# Mutating a minibinder against an Enterococcus NUDIX hydrolase

A strand glutamate, offering both its backbone and its charge to a partner, stood out in the largely hydrophobic site on this Enterococcus NUDIX-family hydrolase. All structures and binding effects here were computed, and would need testing at the bench.

Target sequence: MQDIRTKIAGVSVDIRACGLLRNGDDYLVSTENDGTQTLHVGAIKVGETTEDAVVREFFEETALQVIPNRLLALIENHFCINNQPYQQLLFVYDVHLSDPTKRDPKSEDGCTSQWLPREQVTQLRPAILNELVHQPFSTSPK

Starting 66-residue minibinder: ERSRIVPLPPGMEGPGSAEIANVRRTDDEYRFEVYLTPDGERRRFLARLIAQPDGTLRFTFEEIPN

Predicted starting complex, target first:
């Protein structure tokens, strides 16, 4: 299956799905060496549901099996890399572990997949994800 | 960098699948349909990325009839 990526009028279009994995008050994030945090994310392939993309990418990045619960948000994000403008659509899913007893992630080179308490999840990119984690309407306790 | 949450209709609780279909590209527009099925009832959305004179893309996301 091909990734859904294209360029329109000089702007790169990027469509991805990610998972917000919680266990109690802890969240699984990927932390880069500079302290930047990300969710586990990947490009959606043609003919693939966004749920399937999340499950696939989570396993590839962490070796954890997750089950999507619901779509939390669709995010539109604009950024530039090396003067190339990007417009990204990001599907954010709430997910849970398929087996709660198997929660030790592996990490990819250059980052650390780790469980952090909600109050330490403050450096997510895109930055709007921090609002999703810390706003009452997006938090699991409610 | 600028981000926003795209508004979604009420009733998106529960297991939902979002499926992308009918991808179409023209010189100035990229469009596709998104099907959301939170409770087994399929709801259809049209996503459009439309080239603007200032070099940006305008994004619209609107529910359309099945």

That glutamate, target Glu76, lay in a strand that paired with the binder's N-terminal segment, while the binder's other strands covered the neighbouring nonpolar surface. Every mutation was made in the binder, and each mutant was built on and compared with the working design, the best so far.

## p.Pro15Gln/p.Ser17Glu

Loop residue Pro15 grazed target Glu51 and Asn69, while Ser17, in strand 2, leaned on that glutamate and hydrogen-bonded to it through the backbone. The pair was predicted to impair binding. No reliable placement emerged to show which mutation was responsible.

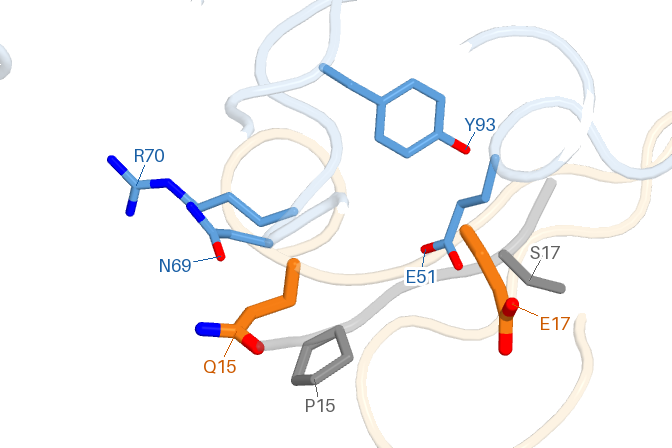
The p.Pro15Gln/p.Ser17Glu sites near target Glu51 and Asn69, with old side chains gray, new ones orange and target residues blue. Each close-up shows one of several predicted models, with close polar atoms joined by dashes; only those that persist from model to model count as bonds in the text.

## p.Arg2His

Arg2, in strand 1, paired backbone to backbone with target His78. Histidine was predicted to be neutral and was not kept. The pairing survived, presumably because it asked little of the side chain.

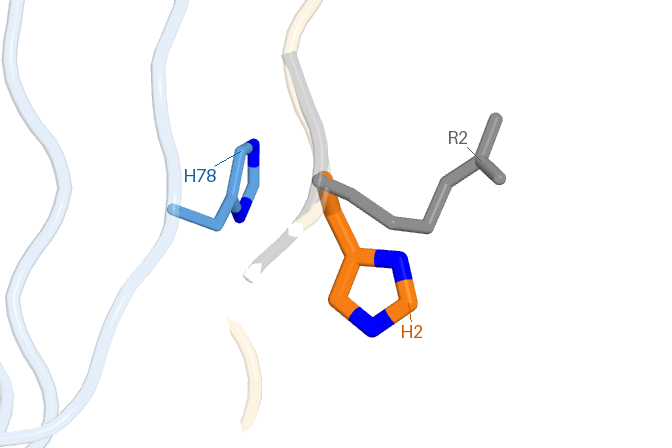
The p.Arg2His site beside target His78.

## p.Arg25Ser

From strand 3, Arg25 lay over target Thr6 and Ile8, hydrogen-bonding to the threonine and the target Lys7 backbone. Predicted binding was about unchanged, so arginine stayed. Serine scarcely reached the target, suggesting those bonds were dispensable.

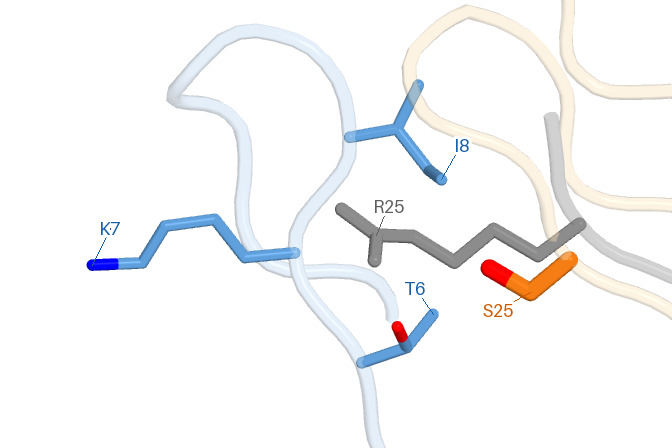
The p.Arg25Ser site with target Thr6, Lys7 and Ile8.

## p.Val6Ser

Val6, just past strand 1, rested against target Leu74 and paired with its backbone. This mutant was expected to be a weaker binder. Its position on the target was uncertain, but valine's branched, nonpolar side chain may better support an extended backbone here.

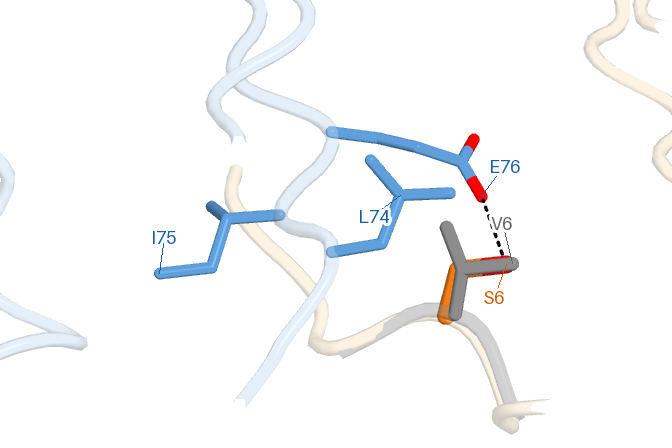
The p.Val6Ser site along target Leu74, Ile75 and Glu76.

## p.Ile5Ala/p.Leu49Ile

Ile5, in strand 1, met target Ile128, and Leu49, in strand 5, met target Val13 and Gln87. The combination was predicted to be deleterious. The complex was poorly defined; lost hydrophobic bulk or altered branching could have been the cause.

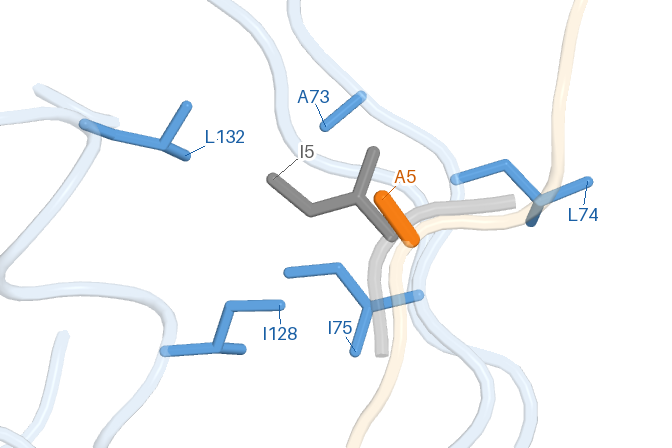
The p.Ile5Ala site near target Ile75, Ile128 and Leu132.

## p.Ser3Val/p.Phe59Leu

Ser3, in strand 1, hydrogen-bonded to target Asn77 and touched target Ile128, while Phe59, in strand 6, covered target Glu76 and Leu89. Together the mutations were predicted to impair binding. With no trustworthy geometry, losing the hydroxyl and losing the ring remained equally plausible explanations.

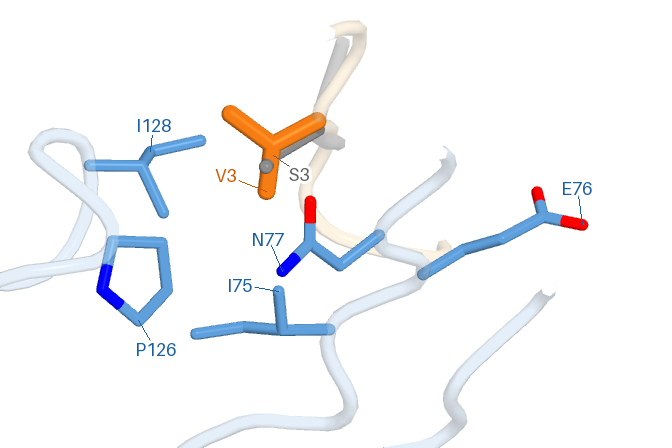
The p.Ser3Val site near target Asn77 and Ile128.

## p.Gly16Ser

The backbone of Gly16, in strand 2, hydrogen-bonded to target Glu51. Serine was predicted to improve binding and entered the working design. It only brushed target Glu51, Arg70, Leu71 and Tyr93, which did not explain the gain. Replacing a flexible glycine may have steadied the strand.

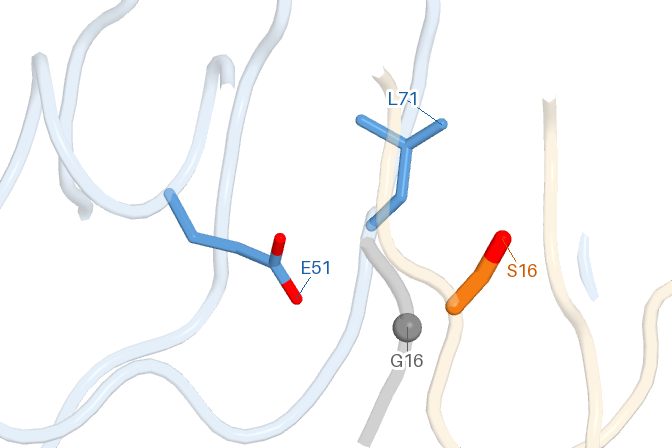
The p.Gly16Ser site with target Glu51 and Leu71.

## p.Val6Glu/p.Ile20Asp

Val6 adjoined target Leu74, and Ile20, in strand 2, nestled against target Ile4 and Ile44. The result was expected to be a much weaker binder. It could not be placed with confidence. Carboxylates are costly to strip of water against nonpolar surfaces, a penalty either mutation might have paid.

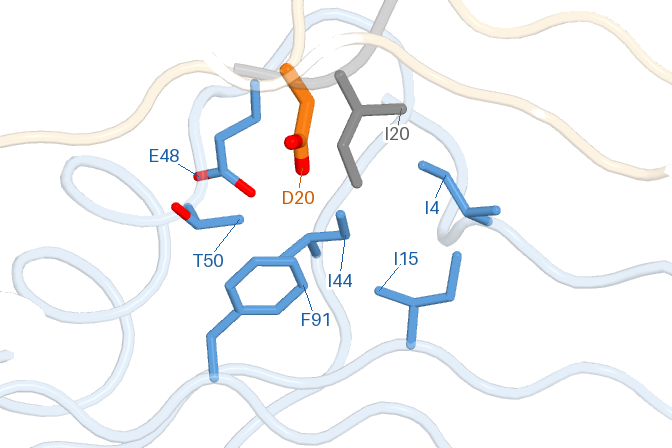
The p.Ile20Asp site among target Ile4, Ile44 and Phe91.

## p.Arg4Asn/p.Ala18Tyr

Arg4, in strand 1, held target Glu76 by backbone pairing and a salt bridge. Ala18, in strand 2, hydrogen-bonded to target Thr50 and sat against target Phe91. Changing both was predicted to be strongly deleterious. No dependable model resulted; the missing charge, crowding by tyrosine, or both could account for that.

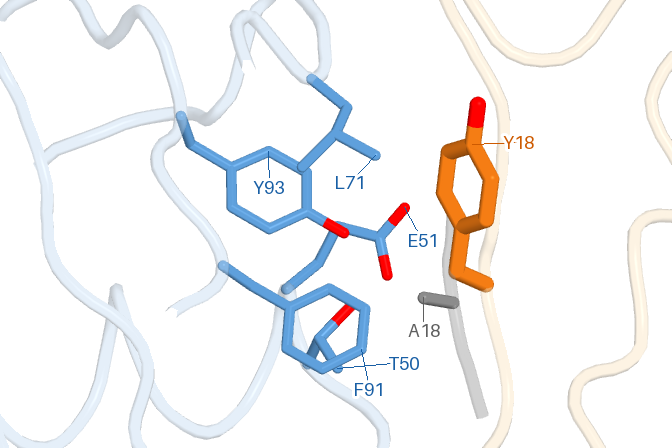
The p.Ala18Tyr site near target Thr50, Phe91 and Tyr93.

## p.Asp27Leu/p.Tyr30Leu

Loop residue Asp27 skimmed target Ile8 and Ala9. Tyr30, in strand 4, contacted target Thr6, Ile8 and Val13 and hydrogen-bonded to the target Ile4 backbone. The pair was predicted to be beneficial, and both were carried forward. Leu27 remained peripheral, Leu30 kept the packing without the bond, and binder Ser16 gained a hydrogen bond to the target Leu71 backbone. Less polar side chains may have suited this patch.

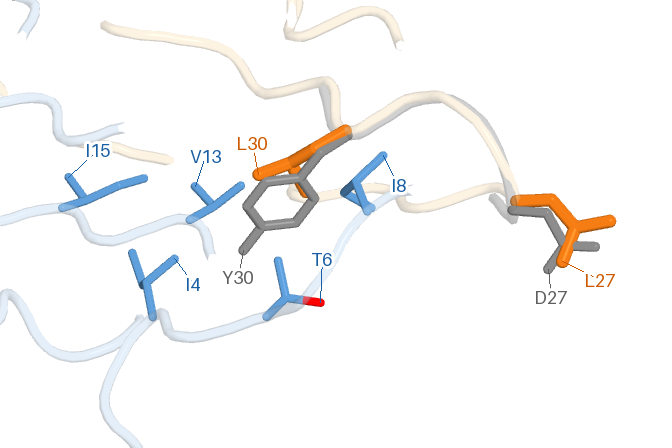
The p.Asp27Leu/p.Tyr30Leu sites with target Thr6, Ile8 and Val13.

## p.Met12Leu/p.Leu57Phe

Loop residue Met12 touched target Leu71, its backbone bonding to target Arg70. Leu57, in strand 6, fitted against target Ile8, Val11 and Gln87. These mutations were predicted to impair binding severely. Leu12 made no lasting contact, and Phe57 reached target Val13 while binder Leu30 lost target Ile8 and Val13. The ring may have displaced its neighbour, though the detached loop residue could also have mattered.

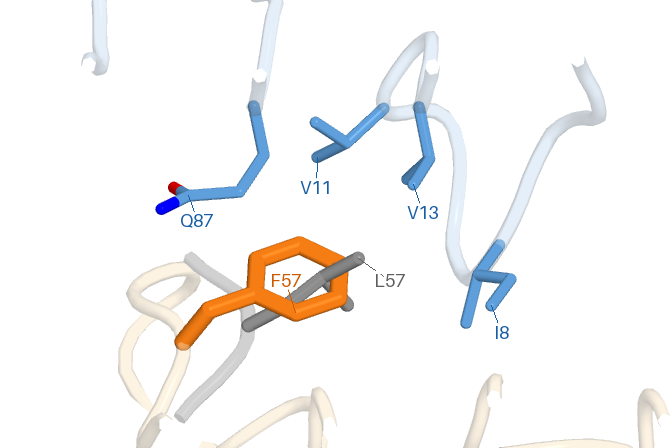
The p.Leu57Phe site with target Ile8, Val11, Val13 and Gln87.

## p.Glu13Thr/p.Thr56Phe

Loop residue Glu13 lightly touched target Arg70, Ser140 and Pro141; Thr56, in strand 6, had no consistent partner. Weaker binding was predicted. Thr13 stayed marginal and Phe56 found target His78, but binder Ser16 lost its hydrogen bond and binder Ser17 its packing against target Glu51. Those losses perhaps outweighed the new contact.

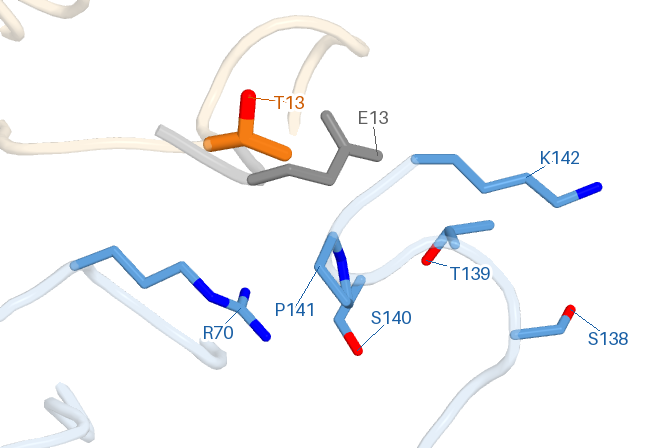
The p.Glu13Thr site near target Arg70, Pro141 and Lys142.

## p.Phe59Val/p.Phe61Tyr

In strand 6, Phe59 covered target Glu76 and Leu89, and Phe61 covered target Leu74. The double mutation was predicted to be deleterious. Tyr61 added a hydrogen bond to target Glu76, but Val59 exchanged target Leu89 for Gln87, and binder Ile20, Val34 and Leu49 shed contacts. The new bond apparently could not repay the looser hydrophobic packing.

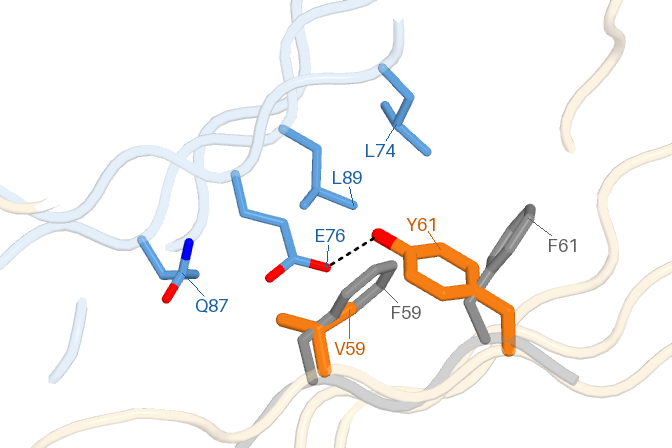
The p.Phe59Val/p.Phe61Tyr sites with target Leu74, Glu76, Gln87 and Leu89.

## p.Leu30Tyr

This reversion replaced Leu30, which lay against target Thr6, Ile8 and Val13, while retaining binder Leu27. It was predicted to impair binding. Tyrosine recovered its bond to target Ile4, but binder Ser16 lost its own to target Leu71. Leucine at position 30 thus had an advantage of its own, possibly through an easier fit.

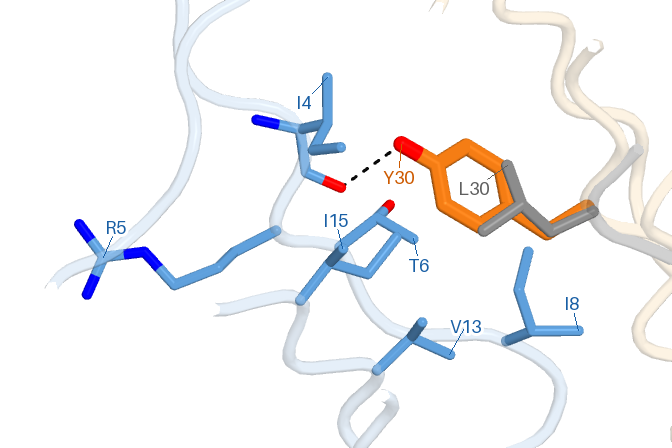
The p.Leu30Tyr site with target Ile4, Thr6, Ile8 and Val13.

## p.Ser16Asn

Ser16 hydrogen-bonded to the backbone of target Leu71. The asparagine mutant was expected to bind about equally well, and serine stayed. Asn16 kept the bond and added packing against that leucine, suggesting either small polar residue could serve.

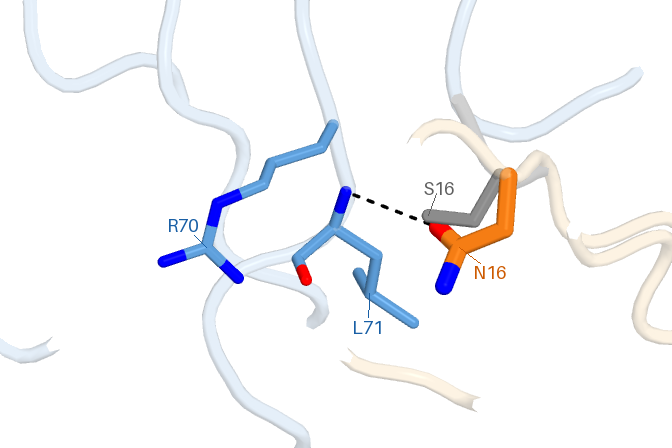
The p.Ser16Asn site beside target Arg70 and Leu71.

## p.Val6Glu/p.Leu57Phe

Val6 paired with target Leu74, and Leu57 met target Ile8, Val11 and Gln87. A far weaker binder was predicted. Glu6 preserved valine's contacts, while Phe57 again reached target Val13 and binder Leu30 lost its packing. The repetition pointed to crowding by the ring, although neither mutation was tested alone.

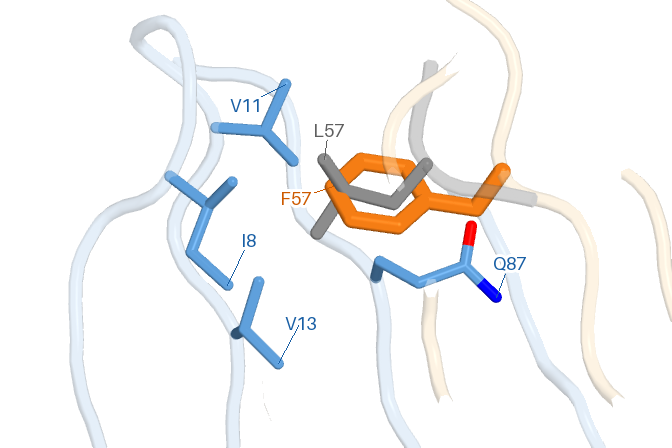
The p.Leu57Phe site among target Ile8, Val11, Val13 and Gln87.

## p.Arg4Asn/p.Phe59Tyr

Arg4 formed the salt bridge to target Glu76, and Phe59 lay across that glutamate and target Leu89. The pair was predicted to be highly deleterious. No credible arrangement was found. Both mutants carrying Asn4 fared similarly, implicating the salt bridge without isolating it.

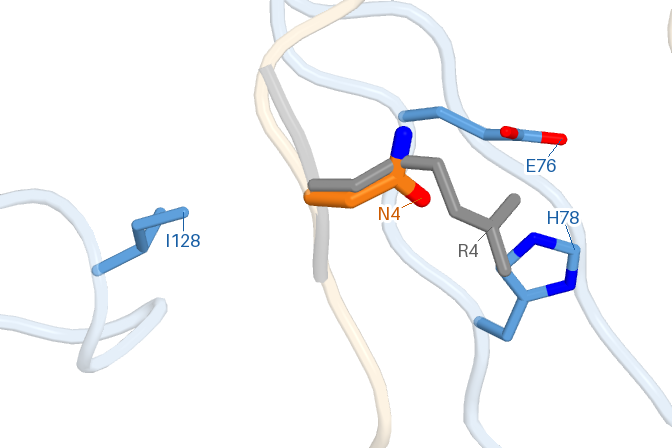
The p.Arg4Asn site near target Glu76, His78 and Ile128.

## p.Ser16Lys/p.Val23Ile

Ser16 bonded to the target Leu71 backbone, whereas loop residue Val23 had no stable contact. These mutations were predicted to improve binding and joined the working design. Ile23 reached target Ile4. Lys16 made only glancing contacts, including target Glu51, but binder Pro15 now settled against target Leu71 and paired with its backbone. Either the added nonpolar contact or the new pairing may have helped.

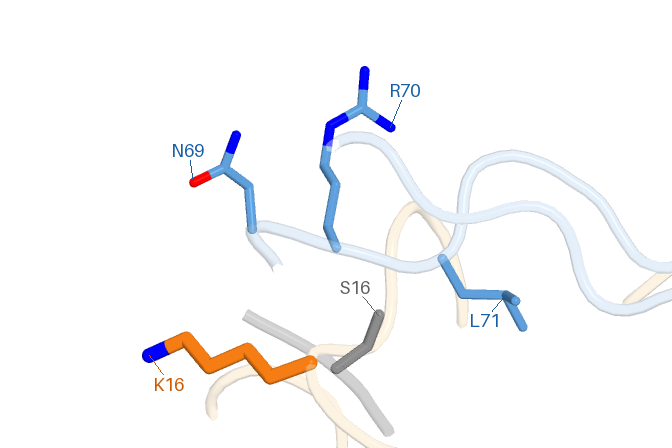
The p.Ser16Lys site near target Asn69, Arg70 and Leu71.

## The final design: p.Gly16Lys/p.Val23Ile/p.Asp27Leu/p.Tyr30Leu

That mutant was the best overall. Its interface was confidently modelled, and it was expected to be a much stronger binder than the start.

Final sequence: ERSRIVPLPPGMEGPKSAEIANIRRTLDELRFEVYLTPDGERRRFLARLIAQPDGTLRFTFEEIPN

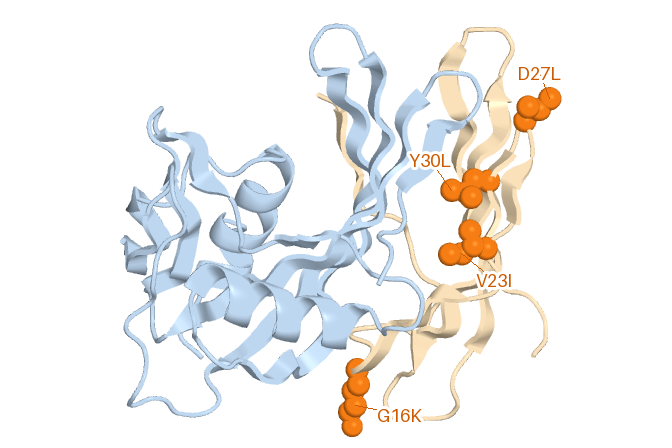
The final complex, with the target pale blue, the binder pale orange and side chains that differ from the start as orange spheres.

## What this target wanted

The predictions favored a binder strand paired along target Leu74 to His78, with valine at binder position 6. Paired mutations also suggested keeping binder Ser3 for target Asn77, a positive Arg4 for target Glu76, and a bulky, nonpolar Ile5 for target Ile128.

Across the hydrophobic surface, they favored fit over size or extra hydrogen bonds. In the best model, binder Leu30 and Leu57 shared the patch around target Ile8, binder Ile20 and Ile23 met target Ile4, and binder Phe59 and Phe61 covered target Leu89 and Leu74. A small Ala18 sat against target Thr50 and Phe91. Binder position 16 accepted several polar side chains in place of glycine, and positions 2 and 25 tolerated the changes tried.

The predictions argued directly against serine at binder position 6 and tyrosine at 30. On the less certain evidence of double mutants, they also discouraged acids at 6 or 20, aromatic rings at 18 or 57, shrinking Phe59 and removing the charge of Arg4.